# Tuning a minibinder against a Desulfobacteraceae response regulator

The target is a putative two-component system response regulator from Desulfobacteraceae.

Target sequence: MKNSNNATILIVDDTKTNVDVLVHTLKGQYKLGVALNGKDAVRFATTHHPQLILLDIIMPEMDGFQVCRTLKANPETRGIPIIFITAMDNEIHRRKCIECGGADYITKPFVAAEIKQKIRHHITPA

Starting binder: QNFDFFFLEDDMAEIYEVFREYVEENGLKFKSDKEYFLFFYEIQDSFRKAELFSKKNLRKKLRKFIKRFFKERGLR

Folding the sequences together gives this model.
């Protein structure tokens, strides 16, 4: 994949070890933003227009499903693909991802190849 | 630019990696993951303002900057 401009990915996760892994996995290939909560994720998306969002489900105050619903309700951000990050792959979480307009999900613990493949599949051009 | 989040553009992901390595190598302990990220944010912002982005010896410059940053604040 060759771009004159690297696409921007927003990582939404407040856990050090998760952010460490995601930054290490994706650096050099994408421009990366990091938001540590849902409010900042929404603000980042509306001001910087990332080409994809990796979104942790479990966060205090504003969880990942609420973030997804907020972004999909706004015409300026609804086109941004959202990949959820989850500790459990179960039917309840899969249904919630679909209902709020998420594009896909990634399970923990992270597998670098899976992360890169799913990003490549869903990401919009810069 | 003064958001409660950080944006890793150009060489900023390298700043994050050097910071993470420094923290691990020196056994730095933080009260929480939130505090860890707040110190990273301060370092990123301070390094950007110091205009030290010459690619030559960037990692060495970053390590010296981070070391001084924590020394000034009573951490190691």
């Amino acid at each position: 994949m060759k771009n004159s401009n690297n696409a921007t990915i927003l990582i939404v996760d407040d856990t050090k070890t998760n952010v460490d892994v995601l930054v290490h996995t994706l650096k050099g290939q994408y421009k990366l933003g990091v938001a540590l909560n849902g409010k900042d994720a929404v603000r980042f998306a509306t001001t910087h227009h990332p080409q994809l969002i990796l979104l942790d489900i479990i966060m205090p105050e504003m969880d990942g499903f609420q973030v997804c619903r907020t972004l999909k309700a706004n015409p300026e951000t609804r086109g941004i693909p959202i990949i959820f990050i989850t500790a459990m792959d179960n039917e309840i979480h899969r249904r919630k991802c679909i209902e709020c307009g998420g594009a896909d999900y990634i399970t923990k613990p992270f597998v670098a190849a899976e992360i890169k493949q799913k990003i490549r599949h869903h990401i919009t051009p810069a | 630019q003064n958001f409660d989040f950080f944006f890793l553009e150009d060489d900023m992901a390298e700043i994050y990696e050097v910071f993470r390595e420094y923290v691990e190598e020196n056994g730095l302990k933080f009260k929480s993951d939130k505090e860890y990220f707040l110190f990273f944010y301060e370092i990123q912002d301070s390094f950007r303002k110091a205009e030290l982005f010459s690619k030559k010896n960037l990692r060495k410059k970053l390590r010296k900057f981070i070391k001084r940053f924590f020394k000034e604040r009573g951490l190691r």

All structures here, and all judgments of whether binding rises, falls or holds, are computed rather than measured.

## Y16M and E17Q

Problem: Is a binder with Y16M and E17Q predicted to retain less affinity than the starting design?

Solution: Yes, far less. In the binder's first helix, Y16 packs against target V19, D20 and V23 and hydrogen-bonds to D20, while E17 meets target H24 and K27. The variant cannot be placed reliably, perhaps because it lacks both hydroxyl and charge. The start remains the working design.

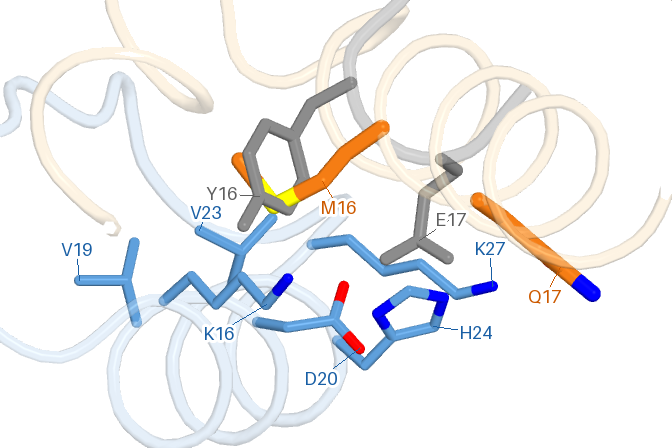
Y16M and E17Q near target D20, V23 and H24, with old side chains gray, new ones orange and target residues blue. These views use one predicted model apiece and draw its polar contacts as dashes; the text follows the consensus of the predictions, so the two can differ.

## F5L and Y36M

Problem: Classify this variant's predicted effect as affinity-enhancing, affinity-reducing or neutral.

Solution: Strongly affinity-reducing. Binder loop residue F5 lies against target A35, R43, F44 and H48, and second-helix Y36 hydrogen-bonds to target D20. No dependable pose emerges, and either missing aromatic side chain could be responsible.

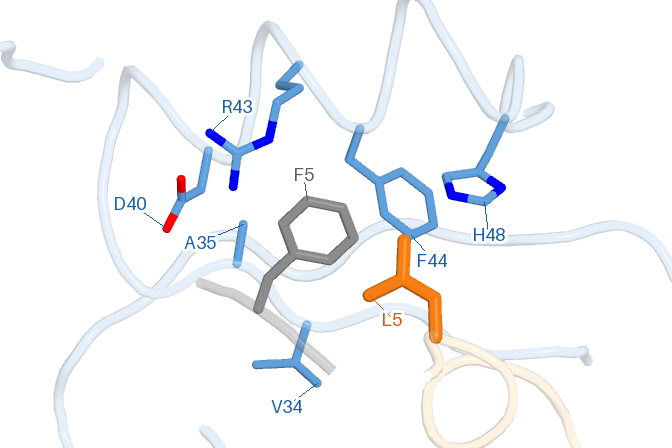
F5L, overlaid on the earlier pose, near target R43, F44 and H48.

## Y16R and F37L

Problem: Characterise the modelled binding outcome of Y16R with F37L.

Solution: Severely impaired binding. Binder Y16 and F37 both cover target V19, and F37 also reaches target T15, K16 and L36. Adding charge and shrinking a side chain may spoil this packing, though the new contacts are uncertain.

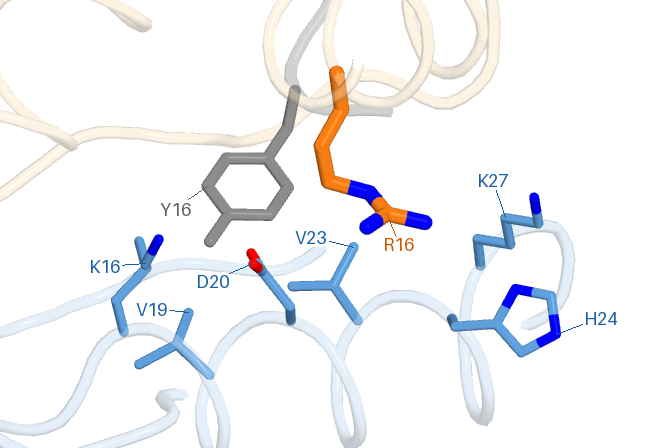
Y16R beside target V19, D20 and V23.

## F3D and Y36Q

Problem: What is your best estimate: does this pair strengthen, weaken or preserve binding?

Solution: It weakens it greatly, by the computed estimate. Binder F3 has no stable contact to lose, whereas Y36 engages target K16 and D20. That casts suspicion on Y36Q, but the variant has no trustworthy pose and the new aspartate could also matter.

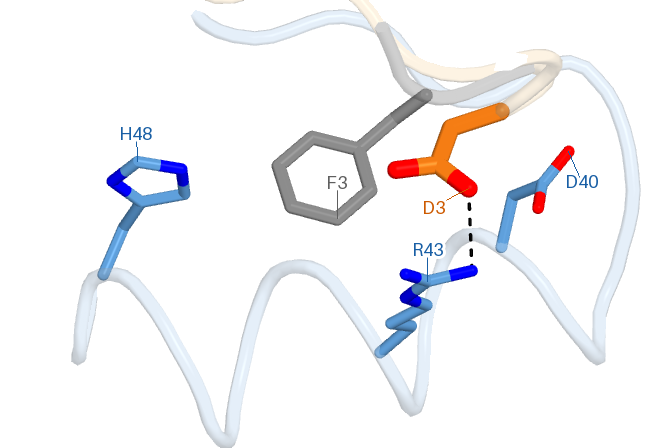
F3D with target D40, R43 and H48.

## F6W and F7Y

Problem: After F6W and F7Y, does the binder hold the target more or less avidly?

Solution: Less avidly, the prediction suggests. On the binder's strand, W6 keeps the backbone hydrogen bond and packing with target V34. Binder Y7 gains a hydrogen bond to target T8 but loses contact with G33 and H48, so a hydroxyl may fit poorly here.

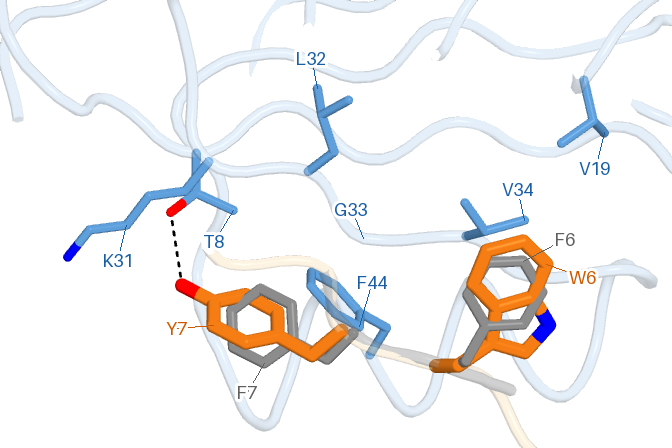
F6W and F7Y near target T8, V34 and F44.

## D4R and F5K

Problem: With D4R and F5K, does predicted binding go down?

Solution: Yes, sharply. Binder D4 sits near the like-charged target D40, which arginine could suit. However, F5K replaces a packed ring with a positive charge beside target R43. That may outweigh any benefit, and no convincing pose results.

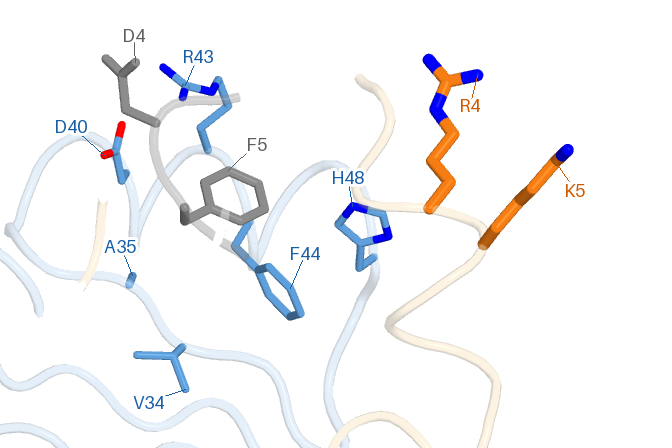
D4R and F5K, overlaid on the earlier pose, near target D40, R43 and F44.

## F7S and E17D

Problem: Is this variant expected to retain less affinity than the working design?

Solution: Yes, much less. Binder F7 touches target T8, L32, G33, F44 and H48, a patch that small, polar serine probably cannot cover. Shortening binder E17 may also disturb its contact with target H24, but the variant's placement is unresolved.

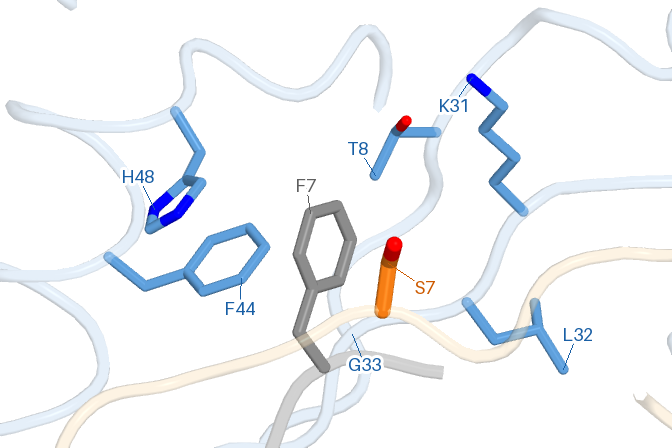
F7S facing target L32, F44 and H48.

## F5Y and F7I

Problem: Would you class this pair as affinity-enhancing, affinity-reducing or neutral?

Solution: Affinity-enhancing, by prediction. Binder Y5 keeps the phenylalanine's packing and adds a hydrogen bond to target H48. Binder I7 only grazes target L32, F44 and H48, but remains nonpolar. The new bond is a plausible cause, although neither substitution is tested alone. This becomes the working design.

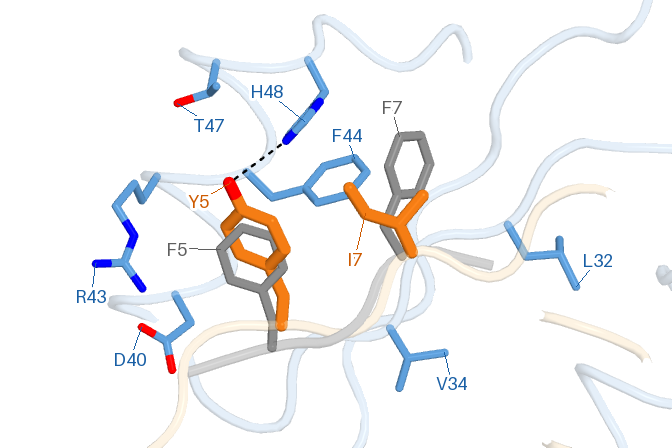
F5Y and F7I near target L32, F44 and H48.

## I7Q and E9M

Problem: Describe the computed binding outcome of I7Q with E9M.

Solution: Heavily impaired binding. Methionine cannot make binder E9's salt bridge to target K31, and glutamine brings a polar group toward target L32 and F44. Either might explain why the binder finds no clear position.

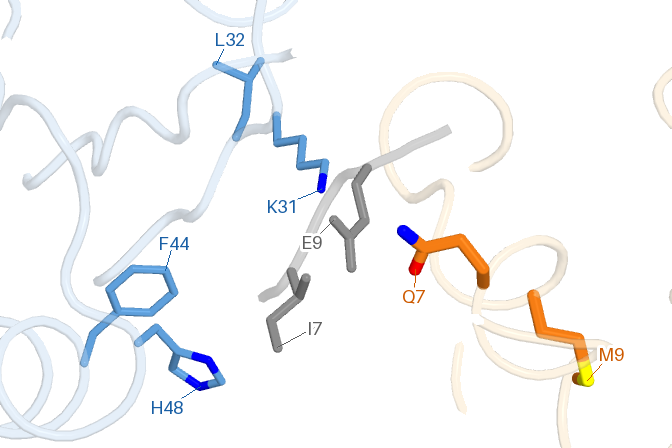
I7Q and E9M, overlaid on the earlier pose, near target K31, L32 and F44.

## F6M and Y36W

Problem: Would you estimate that F6M with Y36W strengthens, weakens or preserves binding?

Solution: Weakens, as modelled. Binder M6 keeps the contacts with target V34. Binder W36 still lies against target K16 but lacks tyrosine's hydrogen bond to D20, a likely cost. Elsewhere, binder I7 gains packing, while D4 and F37 lose theirs against target R43 and T15, respectively.

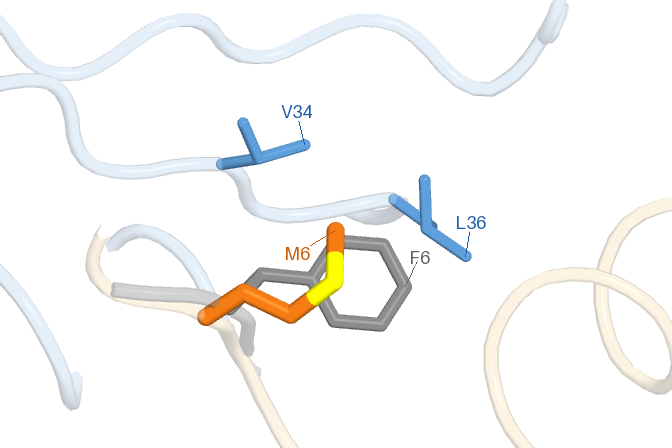
F6M beside target V34 and L36.

## F3S and L8A

Problem: After F3S and L8A, is modelled binding more or less avid?

Solution: Far less avid, it seems. In the working design, F3 rests on target L36, and L8 nestles against target V23, L32 and V34. Alanine could still make the backbone bond to target L32, so the lack of a reliable pose probably reflects lost hydrophobic bulk.

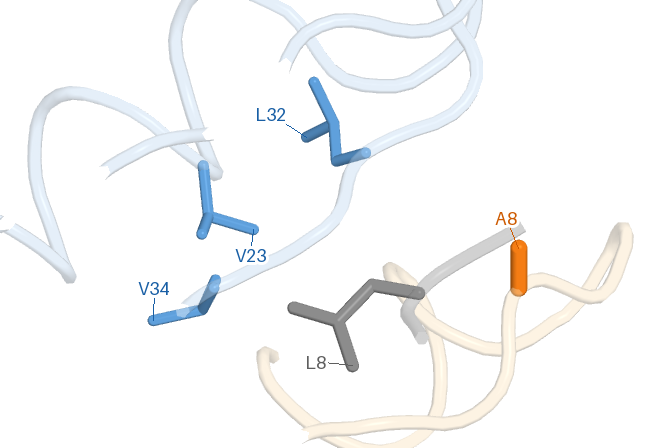
L8A, overlaid on the earlier pose, with target V23, L32 and V34.

## F6L and E9D

Problem: Does predicted binding fall with F6L and E9D?

Solution: No, it rises instead. Binder L6 preserves the backbone bond and packing with target V34. Binder D9 gives up the salt bridge to target K31, and E17 loses its bond to the backbone of target H24. These contacts do not explain the gain. Both substitutions join the working design.

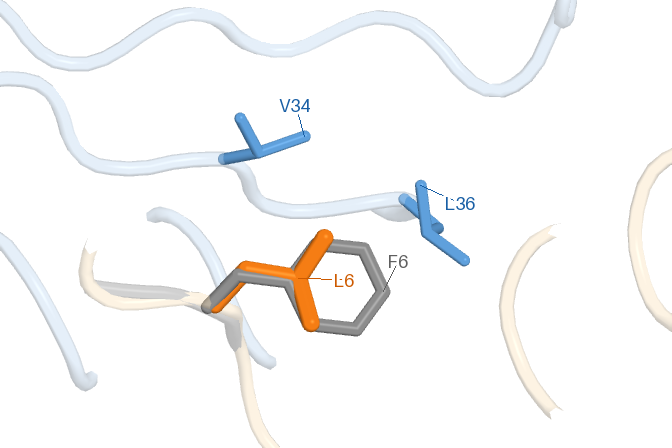
F6L beside target V34 and L36.

## R20N and D33Y

Problem: Does this variant retain less computed affinity than the working design?

Solution: Yes, it retains less. Binder N20 trades arginine's packing against target D20 for hydrogen bonds to K16 and D20. Binder Y33 reaches target V19 and L36 but forfeits aspartate's bond to the K16 backbone. Binder Y36 also loses its bond to target D20. These losses may outweigh the gains, which include new salt bridges to target K27.

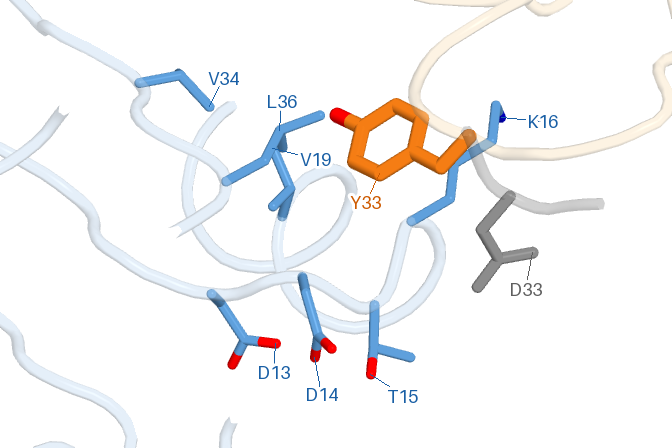
D33Y near target K16, V19 and L36.

## R20K and F37M

Problem: Classify R20K with F37M as enhancing, reducing or neutral for predicted affinity.

Solution: Reducing, by a wide margin. Binder K20 still touches target D20, but M37 and D33 lose contact with target T15. Hydrogen bonds from binder E17 to target H24 and from Y36 to target D20 disappear too. The F37 ring may help seat the helices.

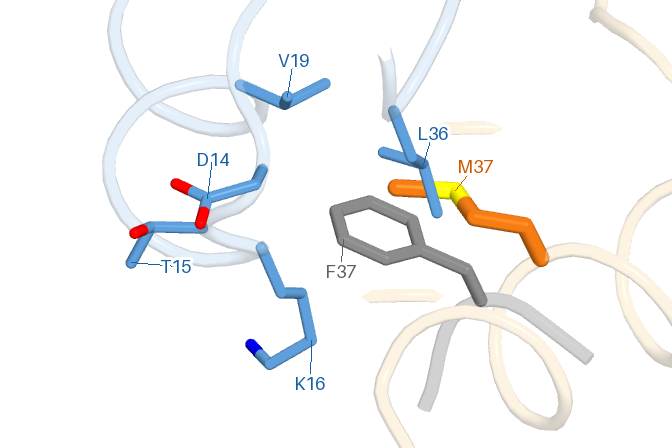
F37M near target T15, K16, V19 and L36.

## F19Y and L38E

Problem: Characterise the expected binding outcome of F19Y with L38E.

Solution: Improved binding. Neither binder helix position contacts the target steadily, before or after, though binder Q1 gains a hydrogen bond to target D40. Any benefit from these more polar side chains is presumably indirect. The working design takes on both.

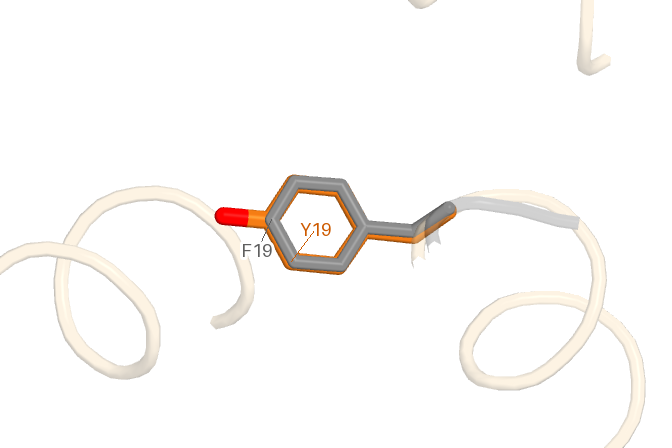
F19Y, with no target residue close enough to draw.

## L8M and E17Q

Problem: By your estimate, does this pair strengthen, weaken or preserve binding?

Solution: It is predicted to weaken it. Binder M8 keeps leucine's contacts, but neighbouring I7 loses its packing against target F44. Binder Q17 still touches target K27 but drops glutamate's hydrogen bond and packing with H24, which may account for the decline.

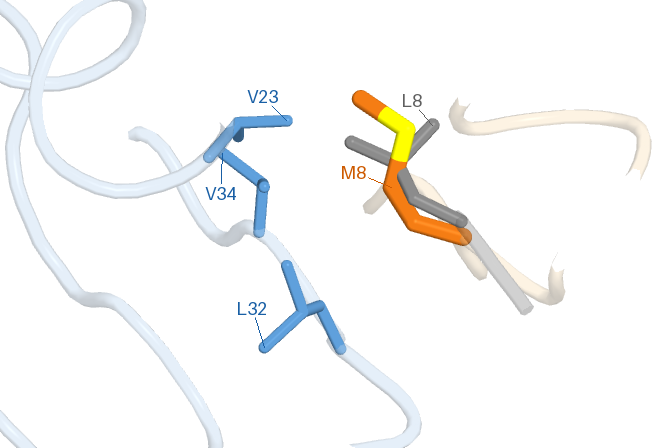
L8M against target V23, L32 and V34.

## F3Y and E17D

Problem: After F3Y and E17D, should we expect more or less avid binding?

Solution: Less avid, according to the model. Binder Y3 leaves target L36 and merely brushes D40. Binder D17 keeps a hydrogen bond to target H24 and gains a salt bridge to K27, but stops packing against H24. Binder Q1, D4 and I7 also lose contacts, suggesting a loosened N-terminal segment.

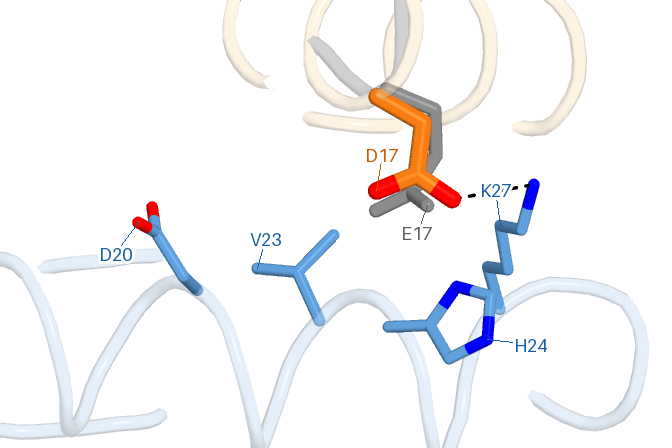
E17D near target H24 and K27.

## What this target wants from a binder

The best design carries F5Y, F6L, F7I, E9D, F19Y and L38E. It is predicted to bind far better than the start, with a confidently modelled interface.

Final binder: QNFDYLILDDDMAEIYEVYREYVEENGLKFKSDKEYFEFFYEIQDSFRKAELFSKKNLRKKLRKFIKRFFKERGLR

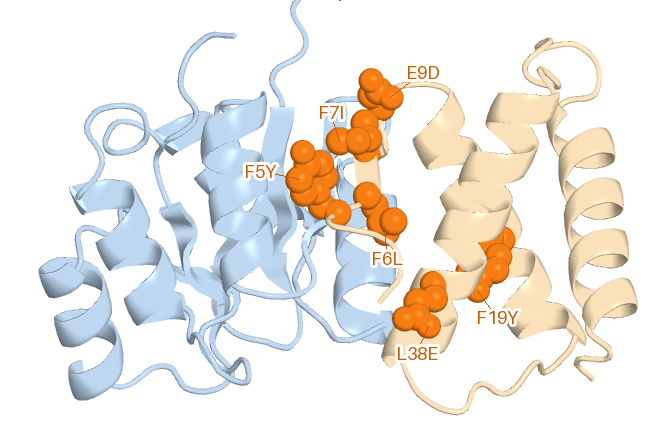
The final complex, with the target pale blue, the binder pale orange and substituted side chains as orange spheres.

Because substitutions come in pairs, preferences at single positions are inferences. The predictions favor a binder strand whose positions 6 and 8 form backbone bonds with target V34 and L32, with leucine at both and a nonpolar residue between. In the preceding loop, they favor F3 against target L36 and Y5 bonding to target H48.

On the binder's helices, they favor Y16 and Y36 hydrogen-bonding to target D20, E17 reaching target H24, D33 bonding to the backbone of target K16, and F37 covering target T15, V19 and L36.

They disfavor losing the ring at binder position 5 or 37, adding polarity at 7, shrinking 8, and breaking the bond between binder Y36 and target D20. Extra salt bridges to target K27 do not make up for lost contacts elsewhere in these models.